A glutamate on one helix of the target, a DUF3805 domain-containing protein from Gammaproteobacteria, accepts hydrogen bonds from tyrosines in both CDR1 and CDR3 of the starting nanobody. The site runs from this helix across strands that mix hydrophobic side chains with more glutamates. Nothing here has been measured: every structure and outcome is a prediction.

Target: MNVLETDWWAMALPPEWWGEVDEDEDTVLVGDQDDVGCIEISTLHKADGHFDQAELLRIAGNESEAEQQWQQVELGDFRGWRAAFAEGDAAVREWYVANGSLLLFITYSCDLDNRGMDDGAVDELLDSLTTNR

Starting nanobody: EVQLVESGGGLVQAGGSLRLSCAASGFSFDVYSMDWYRQAPGKQRVVVASIKHDGSTKYSNSVKGRFTISRDNAKNTVYLQMNSLKPEDTAVYYCAAKFLPKPRRRDKAYWGQGTQVTVSS

The predicted pose of the binder on its target:
């Protein structure tokens, strides 16, 4: 069990999962060795103030292609909104979550034929999210 | 509904100054990146200045040192102070807003309708 750490947050990785943090810690890629799907985690640090749930929902509504009602979710230390939808040949899950001034935009995507295969593992990974601050 | 409304354009002699404003509504202004673009007659629309949510700025080489982008999050407004104007700065100037945590899909931006700046010799 490894820990993927950034300046602002951390997540536990089981042995079959890998993480890549580029030189710009704004984006992190996470996947498994079988290449079924990919998680992308983008980070935004609010200059002043904190995120509340209504603000997160407004951002999600403006930026997402999801047509379904957003559902409340907790991912470790983070709280926010989730949706799932199909886009072309892809199955997509999206999360807009925050803790204080830190926002995470998270996506998981895979081929439609693989829909649901990673769901348990992805949920467990995201439940391990913690703030480093 | 997202709205961006530019103002402050007009006719000015070379060497003069103008200040453009862009009033924004319908989104969480303080977490979006704001840009000024311009489009000269017969040319493509190009970015001239950008300001991120954290206040960091970026300028095209053609305007660096002469133009200053700024934002007032309390007023949901972005500004472009244009000094030492030249005839080649003549263009329609557009305000744009982008959410920079990359959506997995296509880049998405919101645009204003533009304001004309004309610099005469």

Numbering is sequential along each chain, with no antibody scheme. The glutamate is target E63, and its partners are binder Y32 and Y110. Binder F99 rests on target I59, E63 and L103, while binder R105 pairs with target E87 and E94. This nanobody is the first working design, against which variants are compared until one replaces it.

## Variant 1

V31F/R105K is predicted to weaken binding greatly. In the working design, binder V31 in CDR1 sits against target L44, K46 and F51, and binder R105 in CDR3 forms salt bridges with target E87 and E94. The variant cannot be placed reliably. Phenylalanine may crowd the valine's niche, or lysine may span the glutamates less well than arginine's broad guanidinium group.

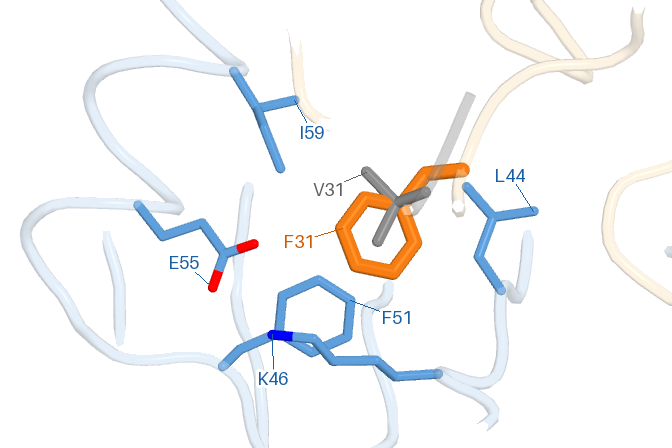
V31F near target L44, K46 and F51, with the old side chain gray, the new one orange and target residues blue. Dashes in these pictures mark polar contacts in a single prediction; the text goes by what most predictions agree on, which may be fewer bonds.

## Variant 2

With S28D/Y32W/Y110M, the nanobody is far less likely to bind, by the model. Binder S28 originally hydrogen-bonds to target E55, and both tyrosines to target E63. No dependable complex emerges afterwards. Aspartate could repel E55, and neither tryptophan nor methionine retains the tyrosine hydroxyl, so any of these changes may contribute.

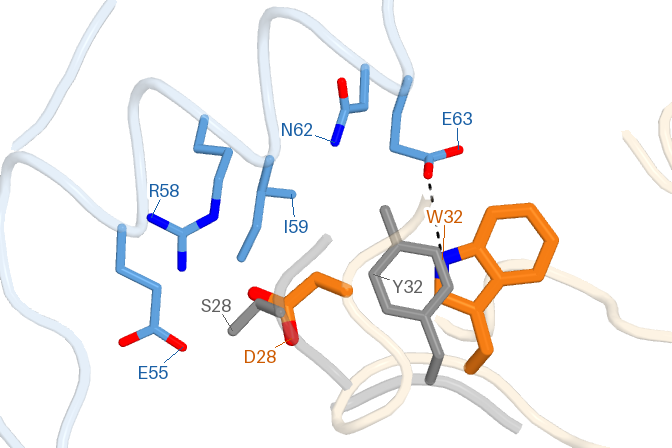
S28D and Y32W beside target E55, N62 and E63.

## Variant 3

D30E/V31Y sharply weakens predicted binding. Binder D30 lies close to the like charge of target E55, a mismatch that glutamate would preserve. Tyrosine puts a large ring where binder V31 meets target L44, K46 and F51. Crowding is plausible, but the variant's position is too uncertain to show it.

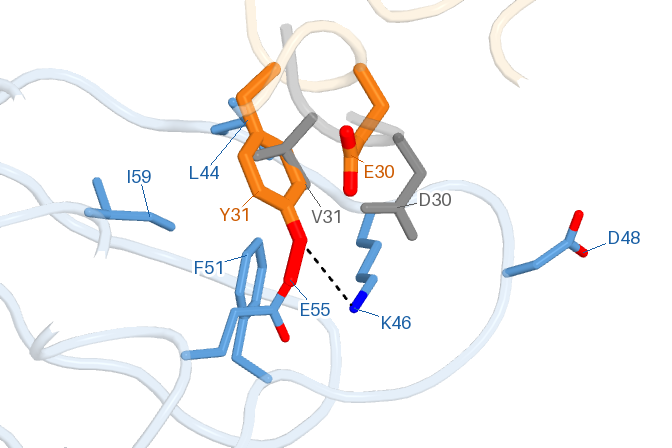
D30E and V31Y with target L44, K46, F51 and E55.

## Variant 4

P101K/K102S/P103R, in CDR3, is predicted to strengthen binding and becomes the working design. Previously, binder P101 and K102 only graze the target, and P103 has no stable contact. Now binder K101 makes a backbone hydrogen bond to target S42, binder S102 rests on target F105, and binder R103 lies against target L29 with a backbone hydrogen bond to target E40.

Proline restricts the backbone and lacks an amide hydrogen, so removing it may help the loop settle against the strands, though no substitution is isolated. Elsewhere, binder K52 gains a salt bridge to target D26, while binder S28 loses its hydrogen bond to target E55 and binder F99 leaves target L103.

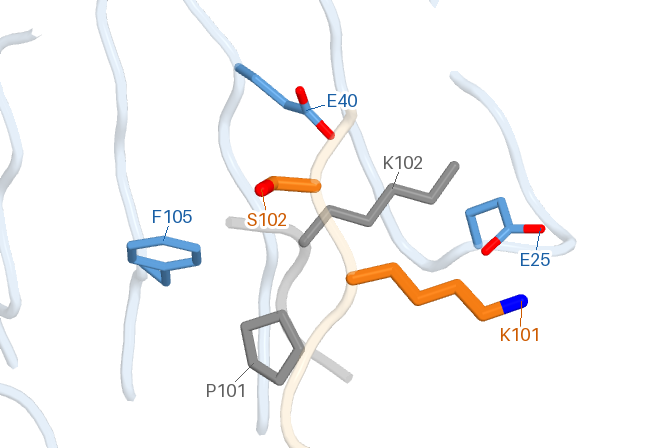
P101K and K102S near target E25, E40 and F105, with the old binder laid onto the new pose.

## Variant 5

K58D/R104L makes binding more likely, by the model, and both substitutions are kept. Binder position 58 in CDR2 has no lasting contact before or after. In CDR3, binder R104 pairs with target E87 and touches V92; leucine gives up the salt bridge and covers target V92, T107 and S109. A compact nonpolar side chain may suit this strand surface, although the charge reversal at 58 could also matter.

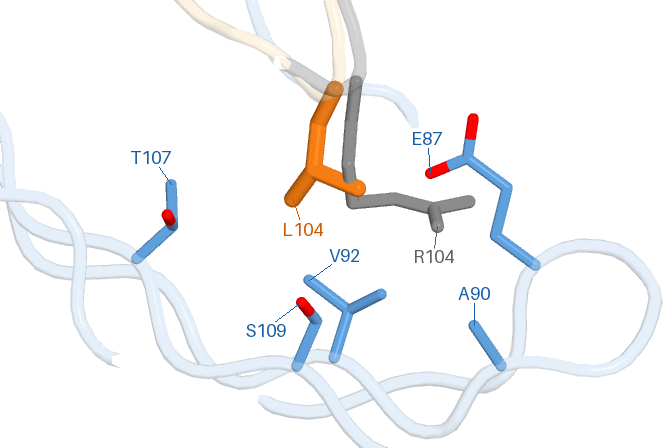
R104L among target E87, V92, T107 and S109.

## Variant 6

A large loss of binding is predicted for Y32D/K108N. Binder Y32 hydrogen-bonds to target E63, and binder K108 leans on that glutamate while bonding to the backbone of target N62. The variant has no trustworthy placement. Adding an acid and removing a positive charge beside E63 probably makes the local electrostatics less favorable.

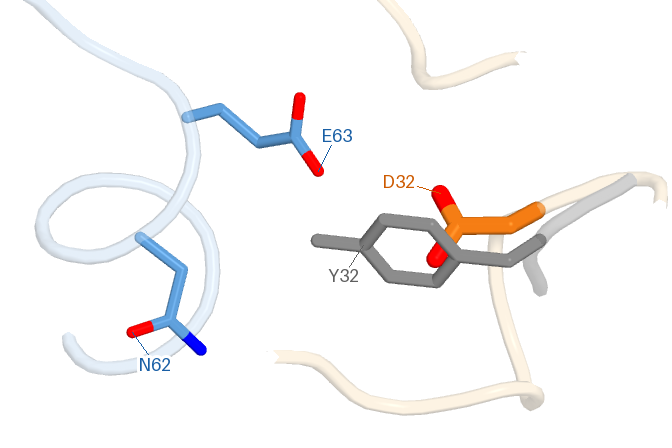
Y32D next to target N62 and E63.

## Variant 7

S28L/K52R is predicted to strengthen binding, and the pair joins the working design. Binder S28, by now hydrogen-bonded to target E55 again, becomes a leucine lying along target E55, R58 and I59. Their carbon chains plausibly offer it a nonpolar bed on the helix. Binder D30 also ceases to sit near target E55, and binder L104 loses target S109.

Binder K52 only brushes target D24 at this stage, and R52 makes no persistent contact. The contacts therefore point toward the leucine, without isolating it.

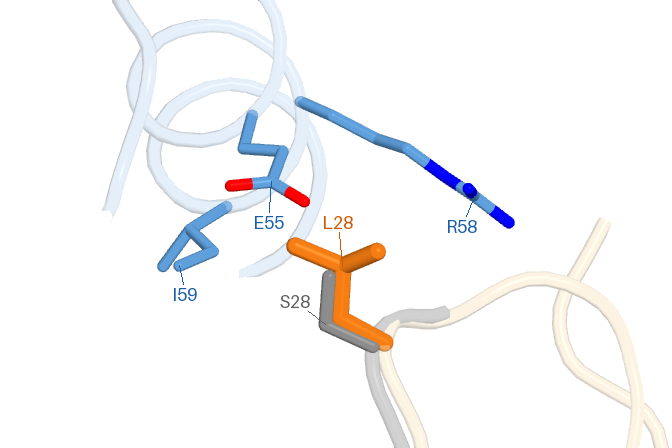
S28L against target E55, R58 and I59.

## Variant 8

G26N/L100F leaves the nanobody much less likely to bind, by the model. The backbone hydrogen bond from binder G26 to target N62 gives way to glancing contact with target R58 and N62. Binder L100 spans target S42, T43 and L44, whereas phenylalanine keeps only L44. Binder L28 also loses target R58, suggesting that the larger residues disturb the fit.

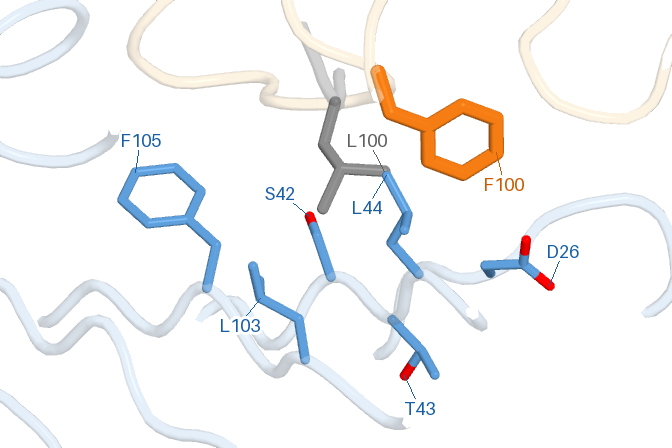
L100F beside target S42, T43 and L44.

## Variant 9

For L28S/H53Y/S102T, predicted binding is far weaker. Serine at binder 28 only skims the helix that leucine covers, and binder D30 is again near target E55. Binder Y53 keeps the histidine's contact with target L44. Binder T102 retains target F105 and adds E40, while binder K101 loses target E25. The lost helix packing is one likely cost.

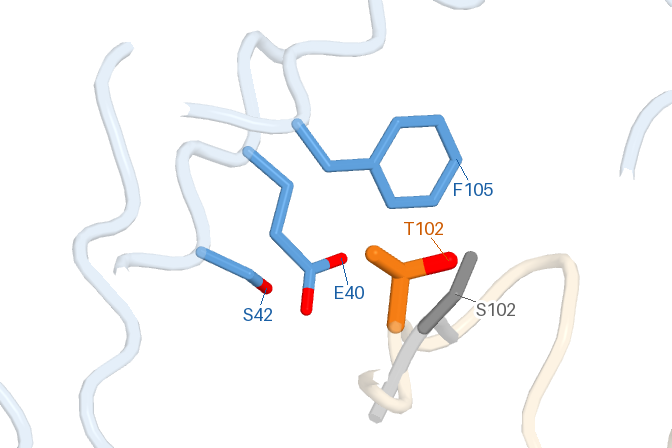
S102T with target E40, S42 and F105.

## Variant 10

V31W/R105Y is predicted to weaken binding severely. Tryptophan is much bulkier than the binder valine that fits against target L44 and F51. Neutral tyrosine cannot replace the salt bridges from binder R105 to target E87 and E94. Either could explain why no convincing complex forms.

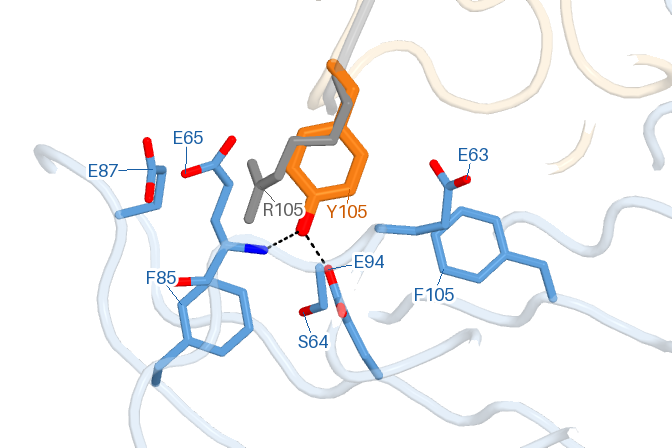
R105Y near target E65, E87 and E94.

## Variant 11

By the model, L28H/Y32R/S102H is far less likely to bind. It alters the binder's leucine on the target helix, its tyrosine on target E63 and its serine on target F105. Arginine could in principle pair with E63, but the variant's placement is unreliable, so its contacts cannot identify the cause.

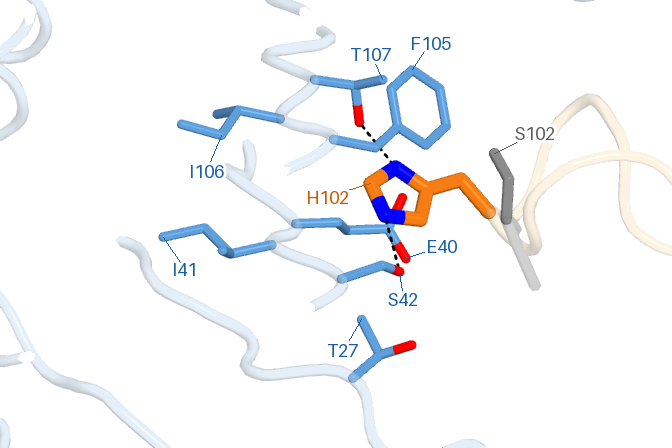
S102H among target E40, S42, F105 and T107.

## Variant 12

Y32I/H53Y/R103L greatly weakens predicted binding. Isoleucine cannot supply the side-chain hydrogen bond from binder Y32 to target E63. Leucine removes the positive charge of binder R103 beside target E40, and tyrosine enlarges the CDR2 residue resting on target L44. With no credible bound arrangement, these remain possible causes only.

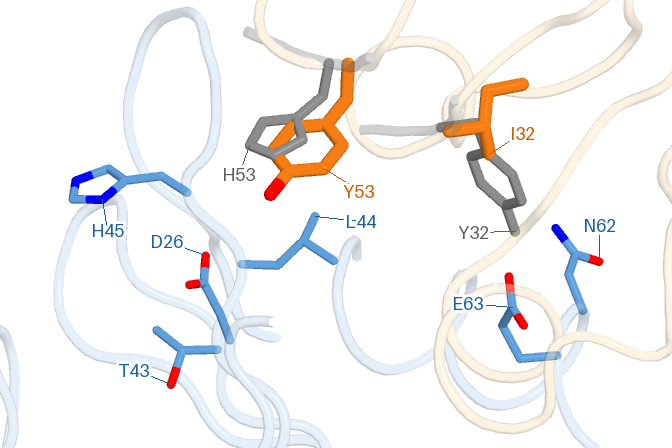
H53Y and Y32I with target L44, H45, N62 and E63.

## Variant 13

Binding becomes much less likely with K108A/A109D, by the model. Alanine removes the long, positive side chain of binder K108 from target E63. Binder A109 has no regular contact, but aspartate there brings negative charge toward an acidic surface. The new contacts are unresolved, so a charge mismatch is an inference.

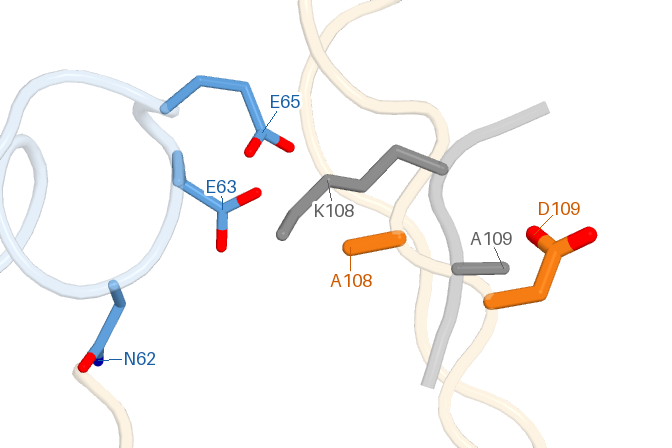
K108A and A109D near target N62, E63 and E65.

## Variant 14

S102T/R103P is predicted to weaken binding by a wide margin. Binder T102 stays on target F105 and gains a hydrogen bond to target E40. Proline at binder 103 still touches E40, but loses the arginine's backbone hydrogen bond to it and the contact with target L29, consistent with proline's missing amide hydrogen and shorter reach. Binder R105 also loses its salt bridge to target E87.

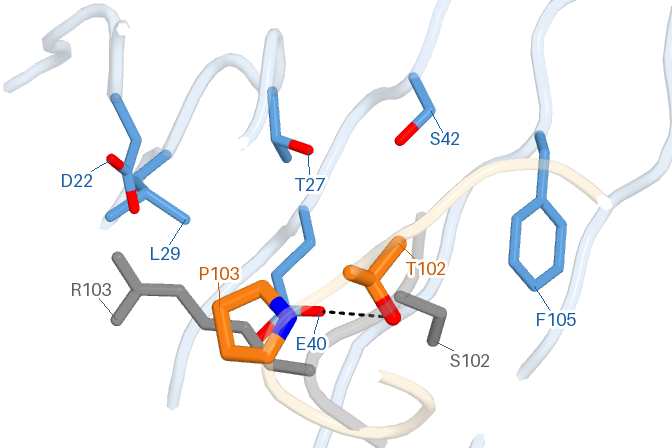
S102T and R103P beside target L29, E40 and F105.

## Variant 15

V31I/S102R/R103E is less likely to bind, by the model. Binder I31 adds target I59 to the valine's contacts. Binder R102 gains a salt bridge with target E40 and hydrogen bonds to target S42, T107 and the F105 backbone.

However, binder E103, while keeping the backbone bond to E40, trades target L29 for T27 and approaches the like charge of target D22. Binder K101 loses target E25 and S42, and binder L100 loses target T43. These costs apparently outweigh the new contacts.

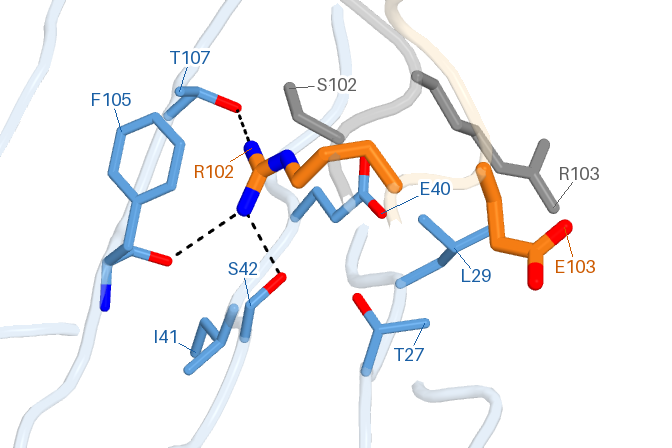
S102R and R103E among target T27, L29, E40, S42 and T107.

## Variant 16

Predicted binding weakens steeply with V31W/F99I/L104V. Tryptophan again adds bulk by target L44 and F51. The other substitutions shrink binder F99, which covers target I59, E63 and F105, and binder L104, which covers target V92 and T107. Overfilling one spot and underfilling others is plausible, but there is no reliable complex to inspect.

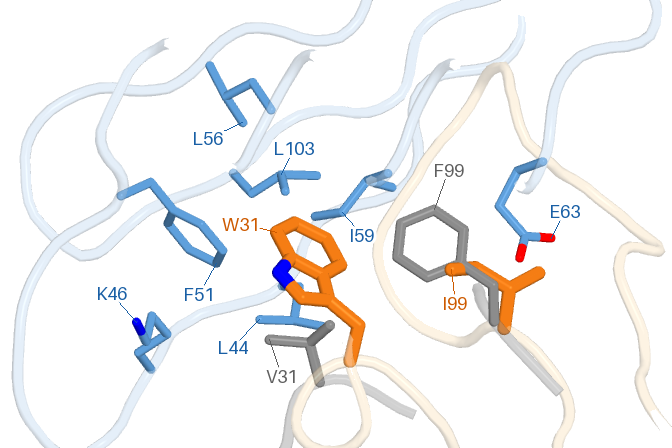
V31W and F99I near target L44, F51, I59 and E63, with the variant laid onto the earlier design's pose.

## Variant 17

L28S/H53Y is predicted to weaken binding. Serine exchanges the binder leucine's helix packing for a hydrogen bond to target E55, and binder D30 returns to that acid's vicinity. Binder Y53 keeps target L44 and gains a hydrogen bond to the backbone of target H45, apparently without compensating. Variant 9 differs only by S102T and fares worse, suggesting that threonine carries its own cost in this background.

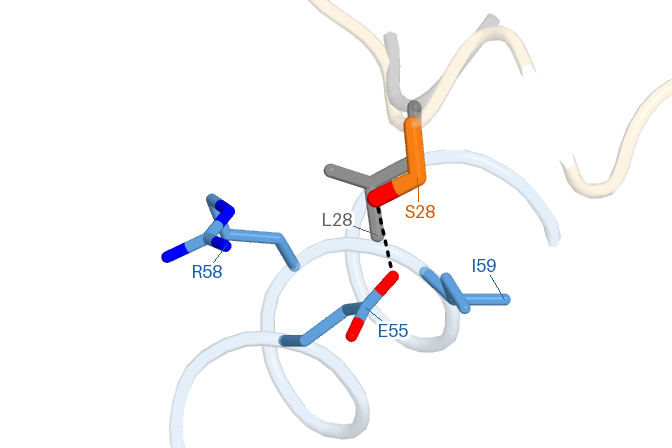
L28S against target E55, R58 and I59.

## Variant 18

V31M/F99R/K101H is far less likely to bind, by the model, and the nanobody shifts on the target. Binder R99 abandons the phenylalanine's packing for a salt bridge with target E87. Binder M31 keeps target L44 but trades F51 for S42 and F105, and binder H101 lies against target E40, I41 and F105 through T107. Binder L28 leaves target E55 and R58, and binder H53 leaves target L44. A charge in place of F99 may drive the shift, though this is not isolated.

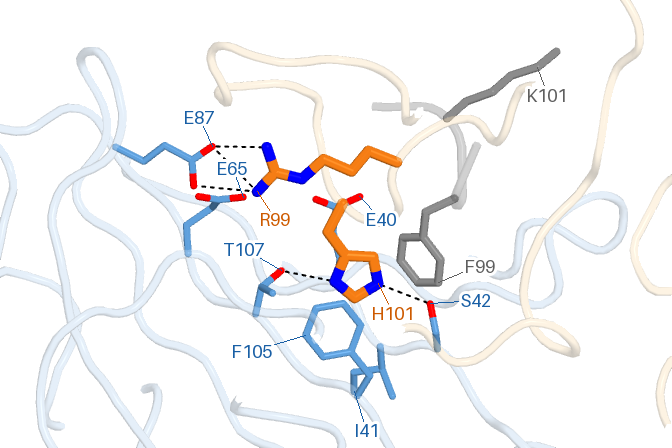
F99R and K101H near target E40, S42, E87 and F105, with the old binder laid onto the new pose.

## The final design and what the target favors

The best design is variant 7, which carries S28L/K52R/K58D/P101K/K102S/P103R/R104L. By the model, it is far more likely to bind than the starting nanobody, and its interface is predicted with confidence.

Final nanobody: EVQLVESGGGLVQAGGSLRLSCAASGFLFDVYSMDWYRQAPGKQRVVVASIRHDGSTDYSNSVKGRFTISRDNAKNTVYLQMNSLKPEDTAVYYCAAKFLKSRLRRDKAYWGQGTQVTVSS

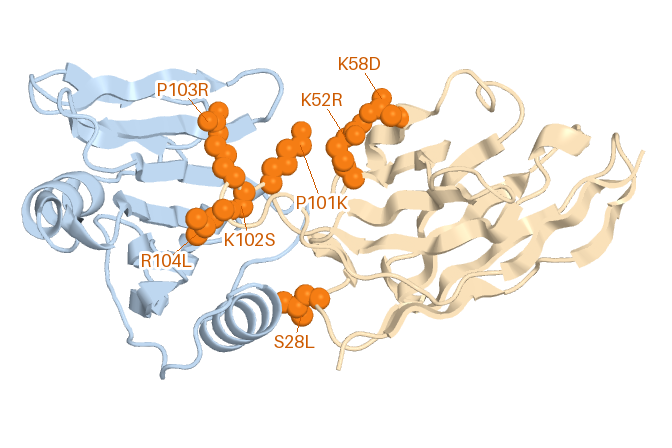
The whole final complex, with the target pale blue, the binder pale orange and side chains that differ from the start as orange spheres.

Substitutions come in groups throughout, so preferences at single positions are inferences. Along the target helix, the predictions favor an aliphatic leucine at binder 28, an aromatic F99, and binder Y32, K108 and Y110 supplying hydrogen bonds and positive charge around target N62 and E63. By target L44, they favor a small hydrophobic residue at binder 31, with binder H53 and L100 retained.

Across the strands, they favor a proline-free binder stretch of K101, S102 and R103, with a small middle residue and backbone hydrogen bonds to target S42 and E40. Next come a nonpolar binder L104 on target V92 and T107, and binder R105 pairing with target E87 and E94.

The predictions disfavor variants with large rings at binder 31, new acids near the target's carboxylates, or replacements for binder Y32, F99 and R105. Extra contacts do not appear to help when they displace this arrangement.